Researcher: The target is the glycine cleavage system protein GcvH from the Asgard group: MTEEIVIKDKYVIKKEPFKYTKTHEWLLEQEDGTWLYGITGYAATELGELAFVEFPEVGDTFEAEESMGVIEALKTVSDYYAPFDCEVVEIHEELEDDANIIHEDCYGEGWMLKVKPTNGTDTLITAEEYAEIVKKEIEH

The starting nanobody, numbered sequentially along its chain, is: EVKLVESGGGLVQPGGSLRLSCAASGSGANLHIMGWYRQTPGKQRDLVADIRIGGSAIYGDSVKGRFTISRDNTKNTVYLQMNSLKPEDTAVYYCYGRNLFGGEYWGQGTQVTVSS

Folding the sequences together gives this model.
């Protein structure tokens, strides 16, 4: 059972073993050293109703902070970014047919990609550090 | 790529009003946050106001009650209504935009001059 931080009775942030980026993505390390990747509950809420997710191809490589694709919502289109230097090893193809899974279970079934780090994971931040970013975004 | 184009700057007397506009165009132009910063020579850019795609707005302390920010999401355009202008509002005003996941965009700026 993973403990949580809850902001404004609404935005859930999962604690260890989840890690985060400053750009509202979550990461969860798997036993084989790859990482599941998705967007946070805060990001999903701010996007609203989702139309689709554009995925990279399996085998594509990215540098940290490079756009890996886009999420299209009814109101907006946003790039999503590589959490660290990585290779894409899996995409969650079911999201192509039903992006609403992200709203139903963003930290579980709402995962988007599986990535393999190619130069470490030092860019990642803790749930507590990410919570401070969300608090500032809400005040902003 | 998103391109931001400002308009509406100019010269006005103290106590006057101006309305700035900034249109976003290109792929991803439905920016999560749009707004305005201003800069006088030799100083850092300061937040004037910004507004989220859902309508929530934040203002810098020096402009609260005088300036109003709004946006039209069907046109991807942000507006800044500047009332009761003072000489200290003289600056280059830059349109600012950011998508949710961190992509930031800046306009080239429009001059606002408040002078007798």
């Amino acid at each position: 059972m993973t403990e949580e931080i809850v902001i404004k009775d609404k935005y859930v942030i999962k604690k260890e073993p989840f890690k985060y980026t400053k750009t509202h993505e979550w990461l969860l390390e798997q036993e084989d050293g790859t990482w599941l990747y998705g967007i946070t509950g805060y990001a999903a809420t701010e996007l609203g109703e989702l139309a689709f997710v554009e995925f990279p191809e399996v085998g594509d490589t990215f540098e940290a902070e490079e756009s890996m694709g886009v999420i299209e919502a009814l109101k907006t289109v946003s790039d999503y970014y590589a959490p660290f230097d990585c290779e894409v090893v899996e995409i969650h193809e079911e999201l192509e047919d039903d992006a609403n899974i992200i709203h139903e279970d963003c930290y579980g079934e709402g995962w988007m990609l599986k990535v393999k780090p190619t130069n470490g994971t030092d860019t990642l931040i803790t749930a507590e550090e990410y919570a401070e970013i969300v608090k500032k975004e809400i005040e902003h | 790529e998103v391109k931001l184009v400002e308009s509406g700057g100019g010269l006005v007397q103290p106590g006057g009003s101006l309305r700035l506009s900034c249109a976003a165009s290109g792929s991803g132009a439905n920016l999560h946050i749009m707004g305005w910063y201003r800069q006088t020579p030799g100083k850092q850019r300061d937040l004037v106001a910004d507004i989220r795609i859902g309508g929530s707005a934040i203002y810098g302390d020096s402009v609260k009650g005088r300036f109003t920010i709004s946006r039209d999401n069907t046109k991807n355009t942000v507006y800044l209504q500047m009332n009761s202008l003072k000489p200290e509002d003289t600056a280059v005003y830059y349109c600012y935009g950011r998508n949710l996941f961190g992509g930031e965009y800046w306009g080239q700026g429009t001059q606002v001059t408040v002078s007798s």

Modeller: Every structure and binding outcome here is a model's prediction, not a measurement.

Researcher: What does the binder replacement L100G, in CDR3, do?

Modeller: The starting design cannot be placed reliably on the target, so the leucine's contacts are unknown. Predicted affinity decreases. The variant has no dependable placement either, so contacts cannot explain the drop, and the start remains the running best.

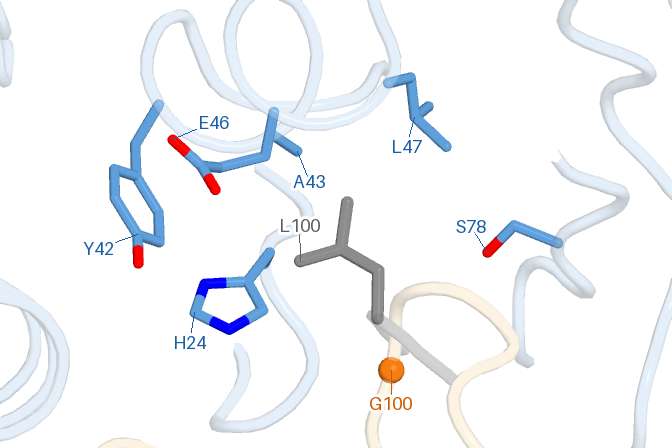
L100G is shown with the old side chain in gray, the new residue in orange, and target residues H24, Y42, A43, E46, L47 and S78 in blue. Only one of the repeated predictions is pictured each time, with dashes for its possible hydrogen bonds; the text follows the consensus of the predictions, so the two can differ.

Researcher: What about I58L in CDR2?

Modeller: The isoleucine's partners are also unknown. The replacement, which moves a side-chain branch, is predicted to be tolerated, with about the same affinity. The binding mode stays uncertain, and the edit is not kept.

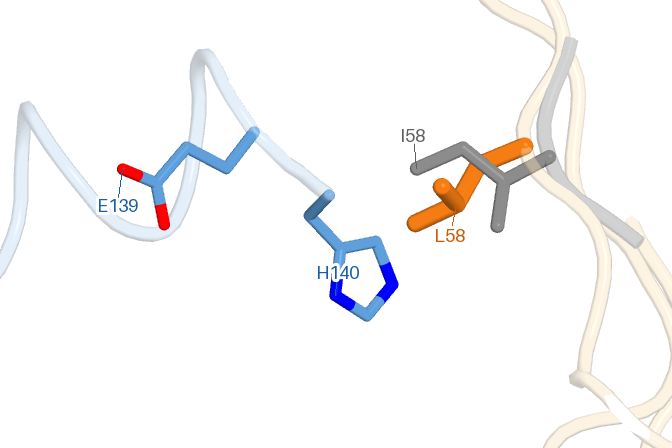
I58L is shown with target residues E139 and H140.

Researcher: And I58L together with D50N, also in CDR2?

Modeller: Neither original residue has assignable contacts. This pair is predicted to bind worse and is dropped. Since I58L alone is neutral, losing the aspartate's charge may be responsible, though there is no reliable structure to support that.

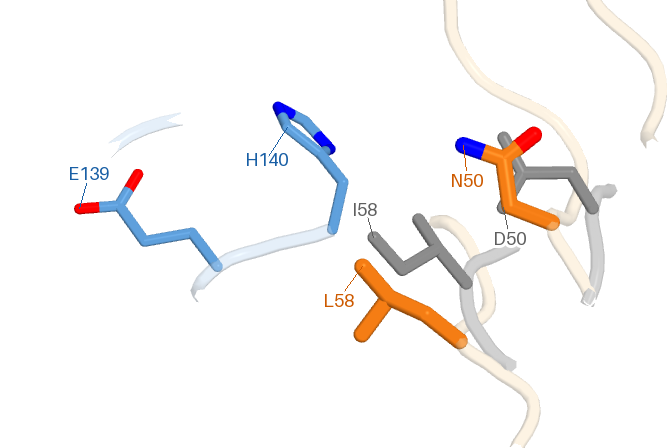
D50N and I58L appear with target residues E139 and H140.

Researcher: How does N99P in CDR3 fare?

Modeller: What the asparagine touches is unclear. The variant is less likely to bind, by the model. Proline removes a polar amide and restricts the backbone, but with the complex unresolved, either explanation is a guess.

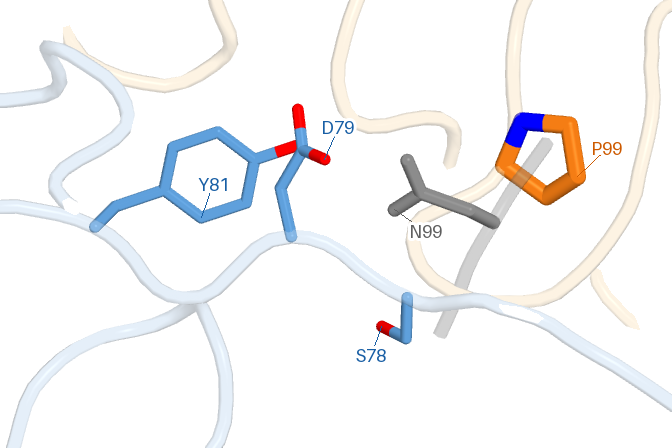
N99P is shown with target residues S78, D79 and Y81.

Researcher: What happens with H32G in CDR1?

Modeller: The histidine has no established partner. Removing its ring is expected to reduce affinity. The placement remains too uncertain to say why.

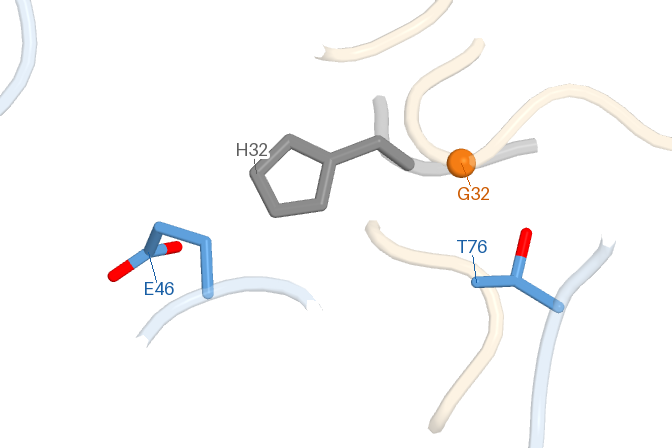
H32G appears with target residues E46 and T76.

Researcher: And F101Y, which adds a hydroxyl in CDR3?

Modeller: The phenylalanine's surroundings are undefined in the starting design. Tyrosine is predicted to be damaging, and there are no trustworthy contacts to account for it.

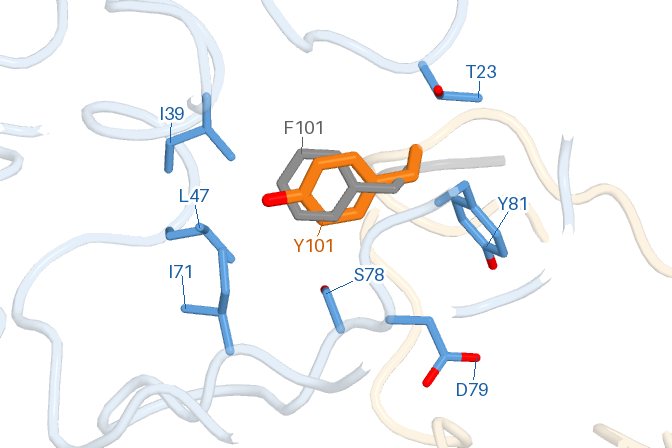
F101Y is shown with target residues T23, I39, L47, I71, S78, D79 and Y81.

Researcher: What does R52P do in CDR2?

Modeller: The arginine's contacts are likewise unknown. Predicted affinity is essentially unchanged despite the lost charge. The nanobody still lacks a clear position, and arginine stays.

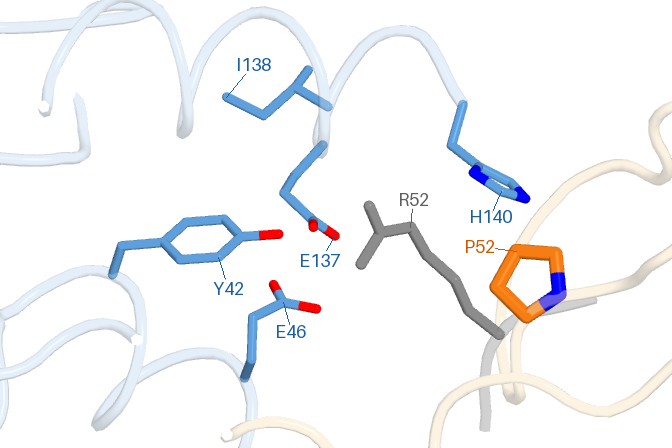
R52P appears with target residues Y42, E46, E137, I138 and H140.

Researcher: How about N99I, a hydrophobic side chain in CDR3?

Modeller: Again, the asparagine has no known partners. This variant is predicted to bind worse, with no reliable placement. Both proline and isoleucine lack the side-chain amide, which suggests that group matters.

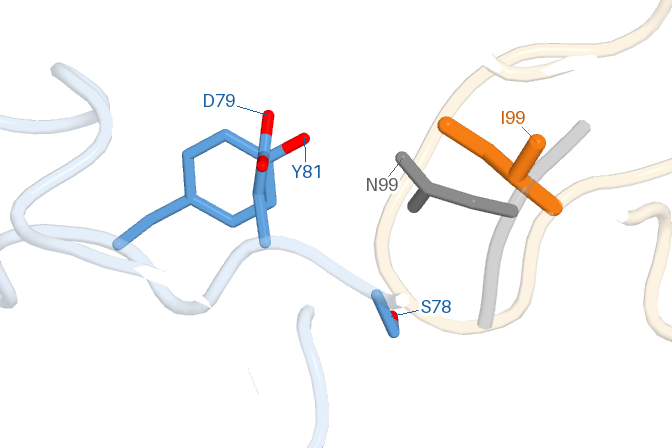
N99I is shown with target residues S78, D79 and Y81.

Researcher: What if R52K is combined with F101Y?

Modeller: Contacts cannot be read for either original residue. Predicted affinity decreases, and the complex stays uncertain. F101Y is unfavorable alone, so the lysine need not be at fault. The running best is still the starting design.

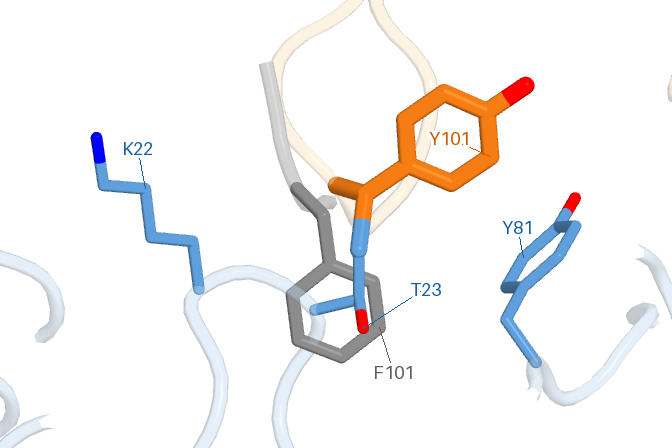
F101Y is shown with target residues K22, T23 and Y81, with the old binder laid onto the new pose.

Researcher: What does H32Y do in CDR1?

Modeller: The histidine, as before, has no defined contacts. Tyrosine is expected to enhance affinity greatly, and this variant becomes the running best. The nanobody now takes a well-defined position, with its Y32 lying against the target's helical residue E46 and hydrogen bonding to it. Tyrosine reaches farther than histidine, and its hydroxyl is a good donor for a carboxylate, so it may anchor the loop.

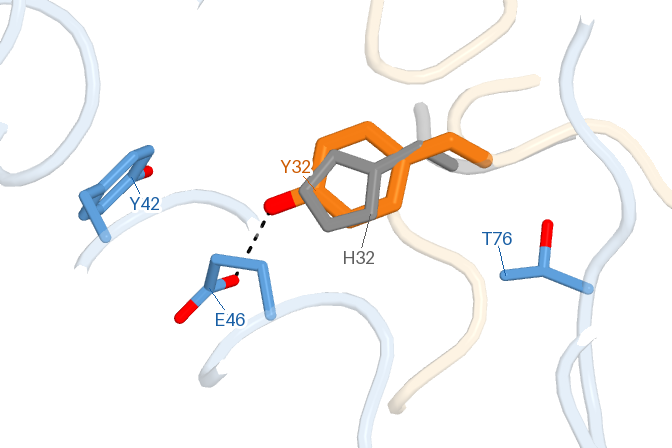
H32Y appears with target residues Y42, E46 and T76.

Researcher: With Y32 carried forward, what about F101I?

Modeller: Binder F101 now rests against target H24, I39, A43, L47, I71 and the strand from S78 to Y81, and its backbone hydrogen bonds to S78. With isoleucine, the design is predicted to bind far worse. The defined placement disappears, perhaps because a side chain that branches next to the backbone fits this site poorly.

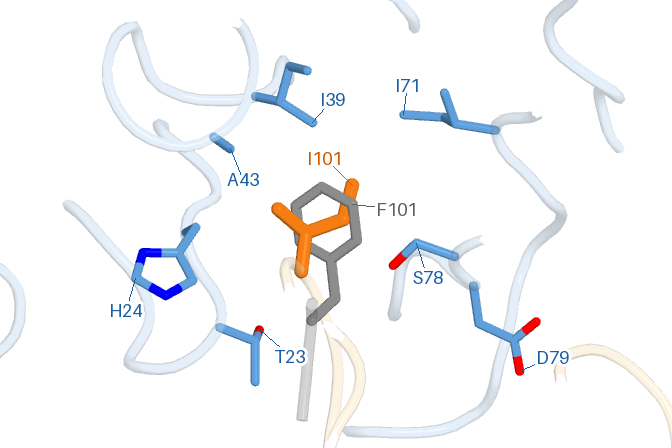
F101I is shown with target residues T23, H24, I39, A43, I71, S78 and D79.

Researcher: And Y32F?

Modeller: The tyrosine both packs against target E46 and hydrogen bonds to it. Removing its hydroxyl is expected to reduce affinity. Phenylalanine keeps the packing but loses the bond, and binder R52 also loses a hydrogen bond to target H140. The hydroxyl appears to contribute beyond the ring alone, and Y32 stays.

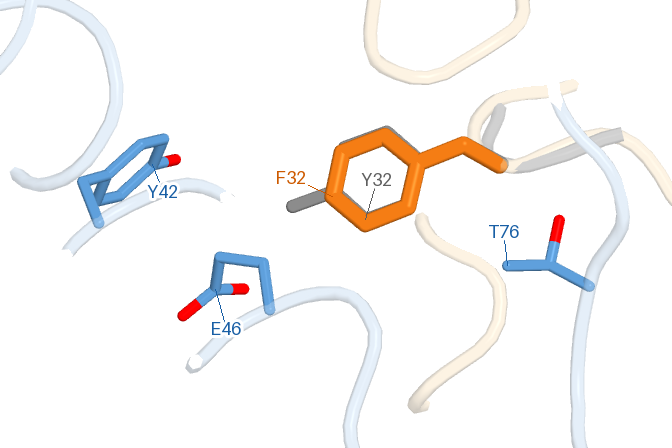
Y32F appears with target residues Y42, E46 and T76.

Researcher: What comes of pairing D50P in CDR2 with G103S in CDR3?

Modeller: Binder D50 hydrogen bonds to target H140, while binder G103 just grazes target Y81. The variant is much less likely to bind, by the model, and is discarded. It no longer docks convincingly. Proline cannot make the aspartate's bond and serine could crowd the loop, but their effects cannot be separated.

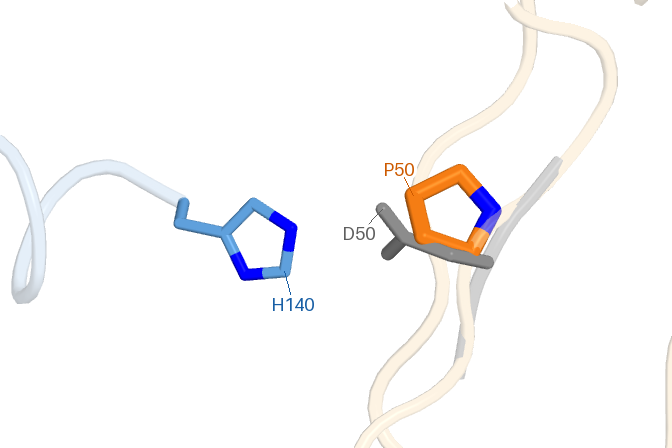
D50P is shown with target H140, with the variant laid onto the earlier design's pose.

Researcher: How does G28Y in CDR1 fare?

Modeller: The glycine makes only glancing contact with target V77. Predicted affinity decreases, so the replacement is not kept. Tyrosine packs against target V70 and V77, and binder F101 gains target T23. However, binder N30, R52 and F101 lose their packing with target V77, H140 and Y80, respectively. The bulky ring may make room for itself at the expense of the wider interface.

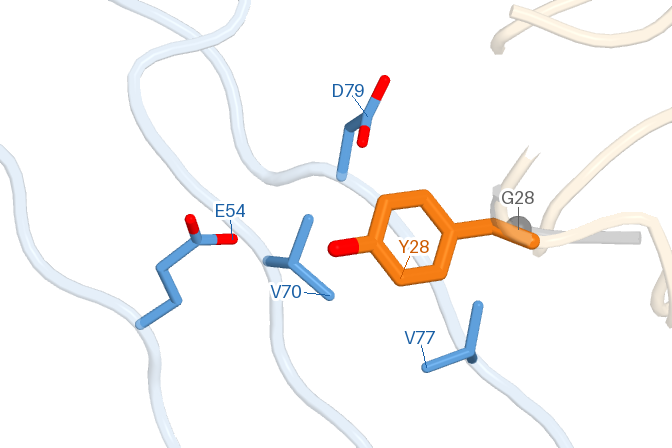
G28Y appears with target residues E54, V70, V77 and D79.

Researcher: What about F101L?

Modeller: The phenylalanine spans the target patch of H24, I39, A43, L47, I71 and S78 to Y81. Leucine is predicted to be advantageous and joins the running best. It keeps the backbone bond to target S78 and sits against T23, E25, Y80 and Y81, while binder Y32 loses its packing on target E46. These contacts do not obviously explain the gain. Leucine is smaller than the aromatic residues and branches farther out than isoleucine, so it may let the loop settle more comfortably.

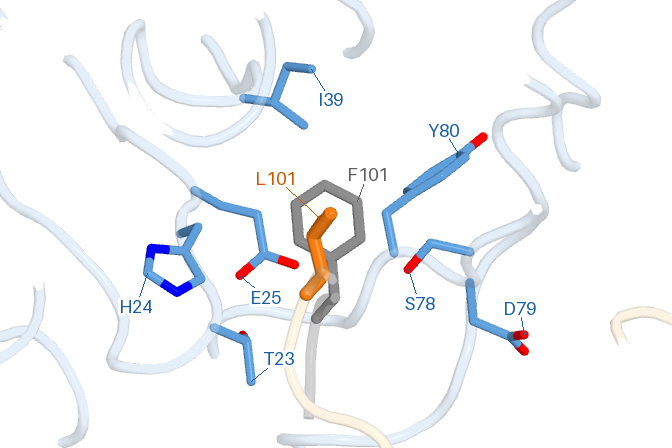
F101L is shown with target residues T23, H24, E25, I39, S78, D79 and Y80.

Researcher: On that design, what does N30K in CDR1 do?

Modeller: The asparagine lies against target T76 and V77, with a hydrogen bond from its backbone to T76. Predicted affinity increases, and lysine is carried forward. It preserves those contacts and adds a bond between its backbone and that of target V77. The benefit may come from better main-chain alignment, since no salt bridge appears.

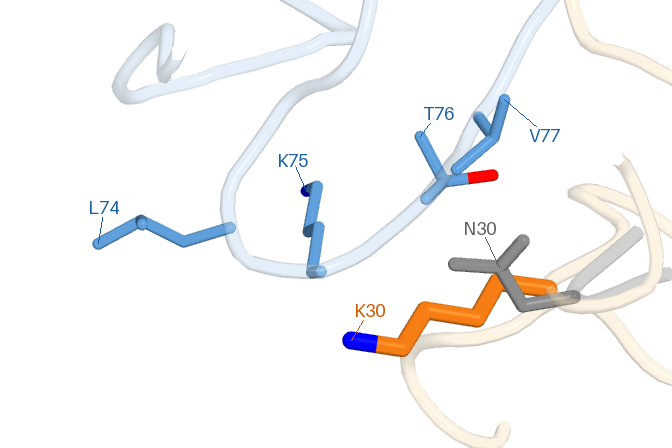
N30K appears with target residues L74, K75, T76 and V77.

Researcher: And G28K in CDR1 together with I53V in CDR2?

Modeller: Binder G28 only brushes target V77, and binder I53 leans on target K75 and T76. The pair is predicted to bind better and becomes the running best. Binder K28 lies along target V70, V77 and D79 and forms a salt bridge with D79, while the valine retains only target K75. New hydrogen bonds link binder K30 to the backbone of target L74, and binder N99 to target D79. A flexible lysine may cover the target's valines and pair with the acid in a way tyrosine cannot, but neither replacement is tested alone, so the credit belongs to the pair.

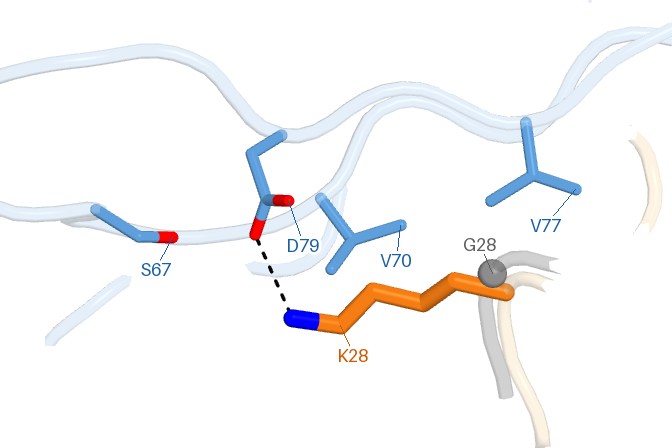
G28K is shown with target residues S67, V70, V77 and D79.

Researcher: Which design is best overall?

Modeller: The one carrying G28K, N30K, H32Y, I53V and F101L, which has a confidently modelled interface and is predicted to bind far better than the start: EVKLVESGGGLVQPGGSLRLSCAASGSKAKLYIMGWYRQTPGKQRDLVADIRVGGSAIYGDSVKGRFTISRDNTKNTVYLQMNSLKPEDTAVYYCYGRNLLGGEYWGQGTQVTVSS

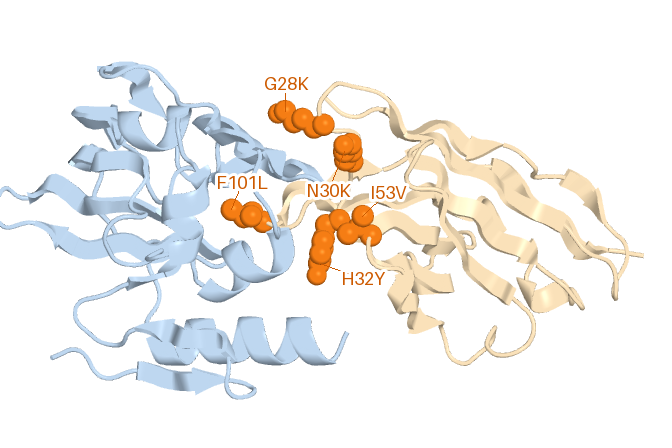
The whole final complex is shown with the target in pale blue, the binder in pale orange, and side chains that differ from the start as orange spheres.

Researcher: What does this target want from a binder?

Modeller: The predictions favor polar partners for its acidic residues and a close fit along its stretch from L74 to Y81. In CDR1, the clearest preference is tyrosine at 32, whose hydroxyl meets target E46. Lysine is favored at 30, where the backbone bonds to target T76 and V77, and also at 28, facing target D79, at least alongside valine at 53.

In CDR3, they favor asparagine at 99 for hydrogen bonds to target S78, D79 and Y81, leucine at 100 against target A43, E46 and L47, and leucine at 101 against target T23, E25, Y80 and Y81. Around this core, binder R98 forms a salt bridge with target E137, binder Y105 bonds to target D79, and the backbone of binder G103 bonds to target Y81. Binder D50, R52 and I58 gather around target H140, though the variants say less about what these surrounding positions need.

The predictions argue against losing the hydroxyl at 32 or the amide at 99, and against tyrosine at 28, glycine at 100, isoleucine or tyrosine at 101, and both combinations that replace binder D50.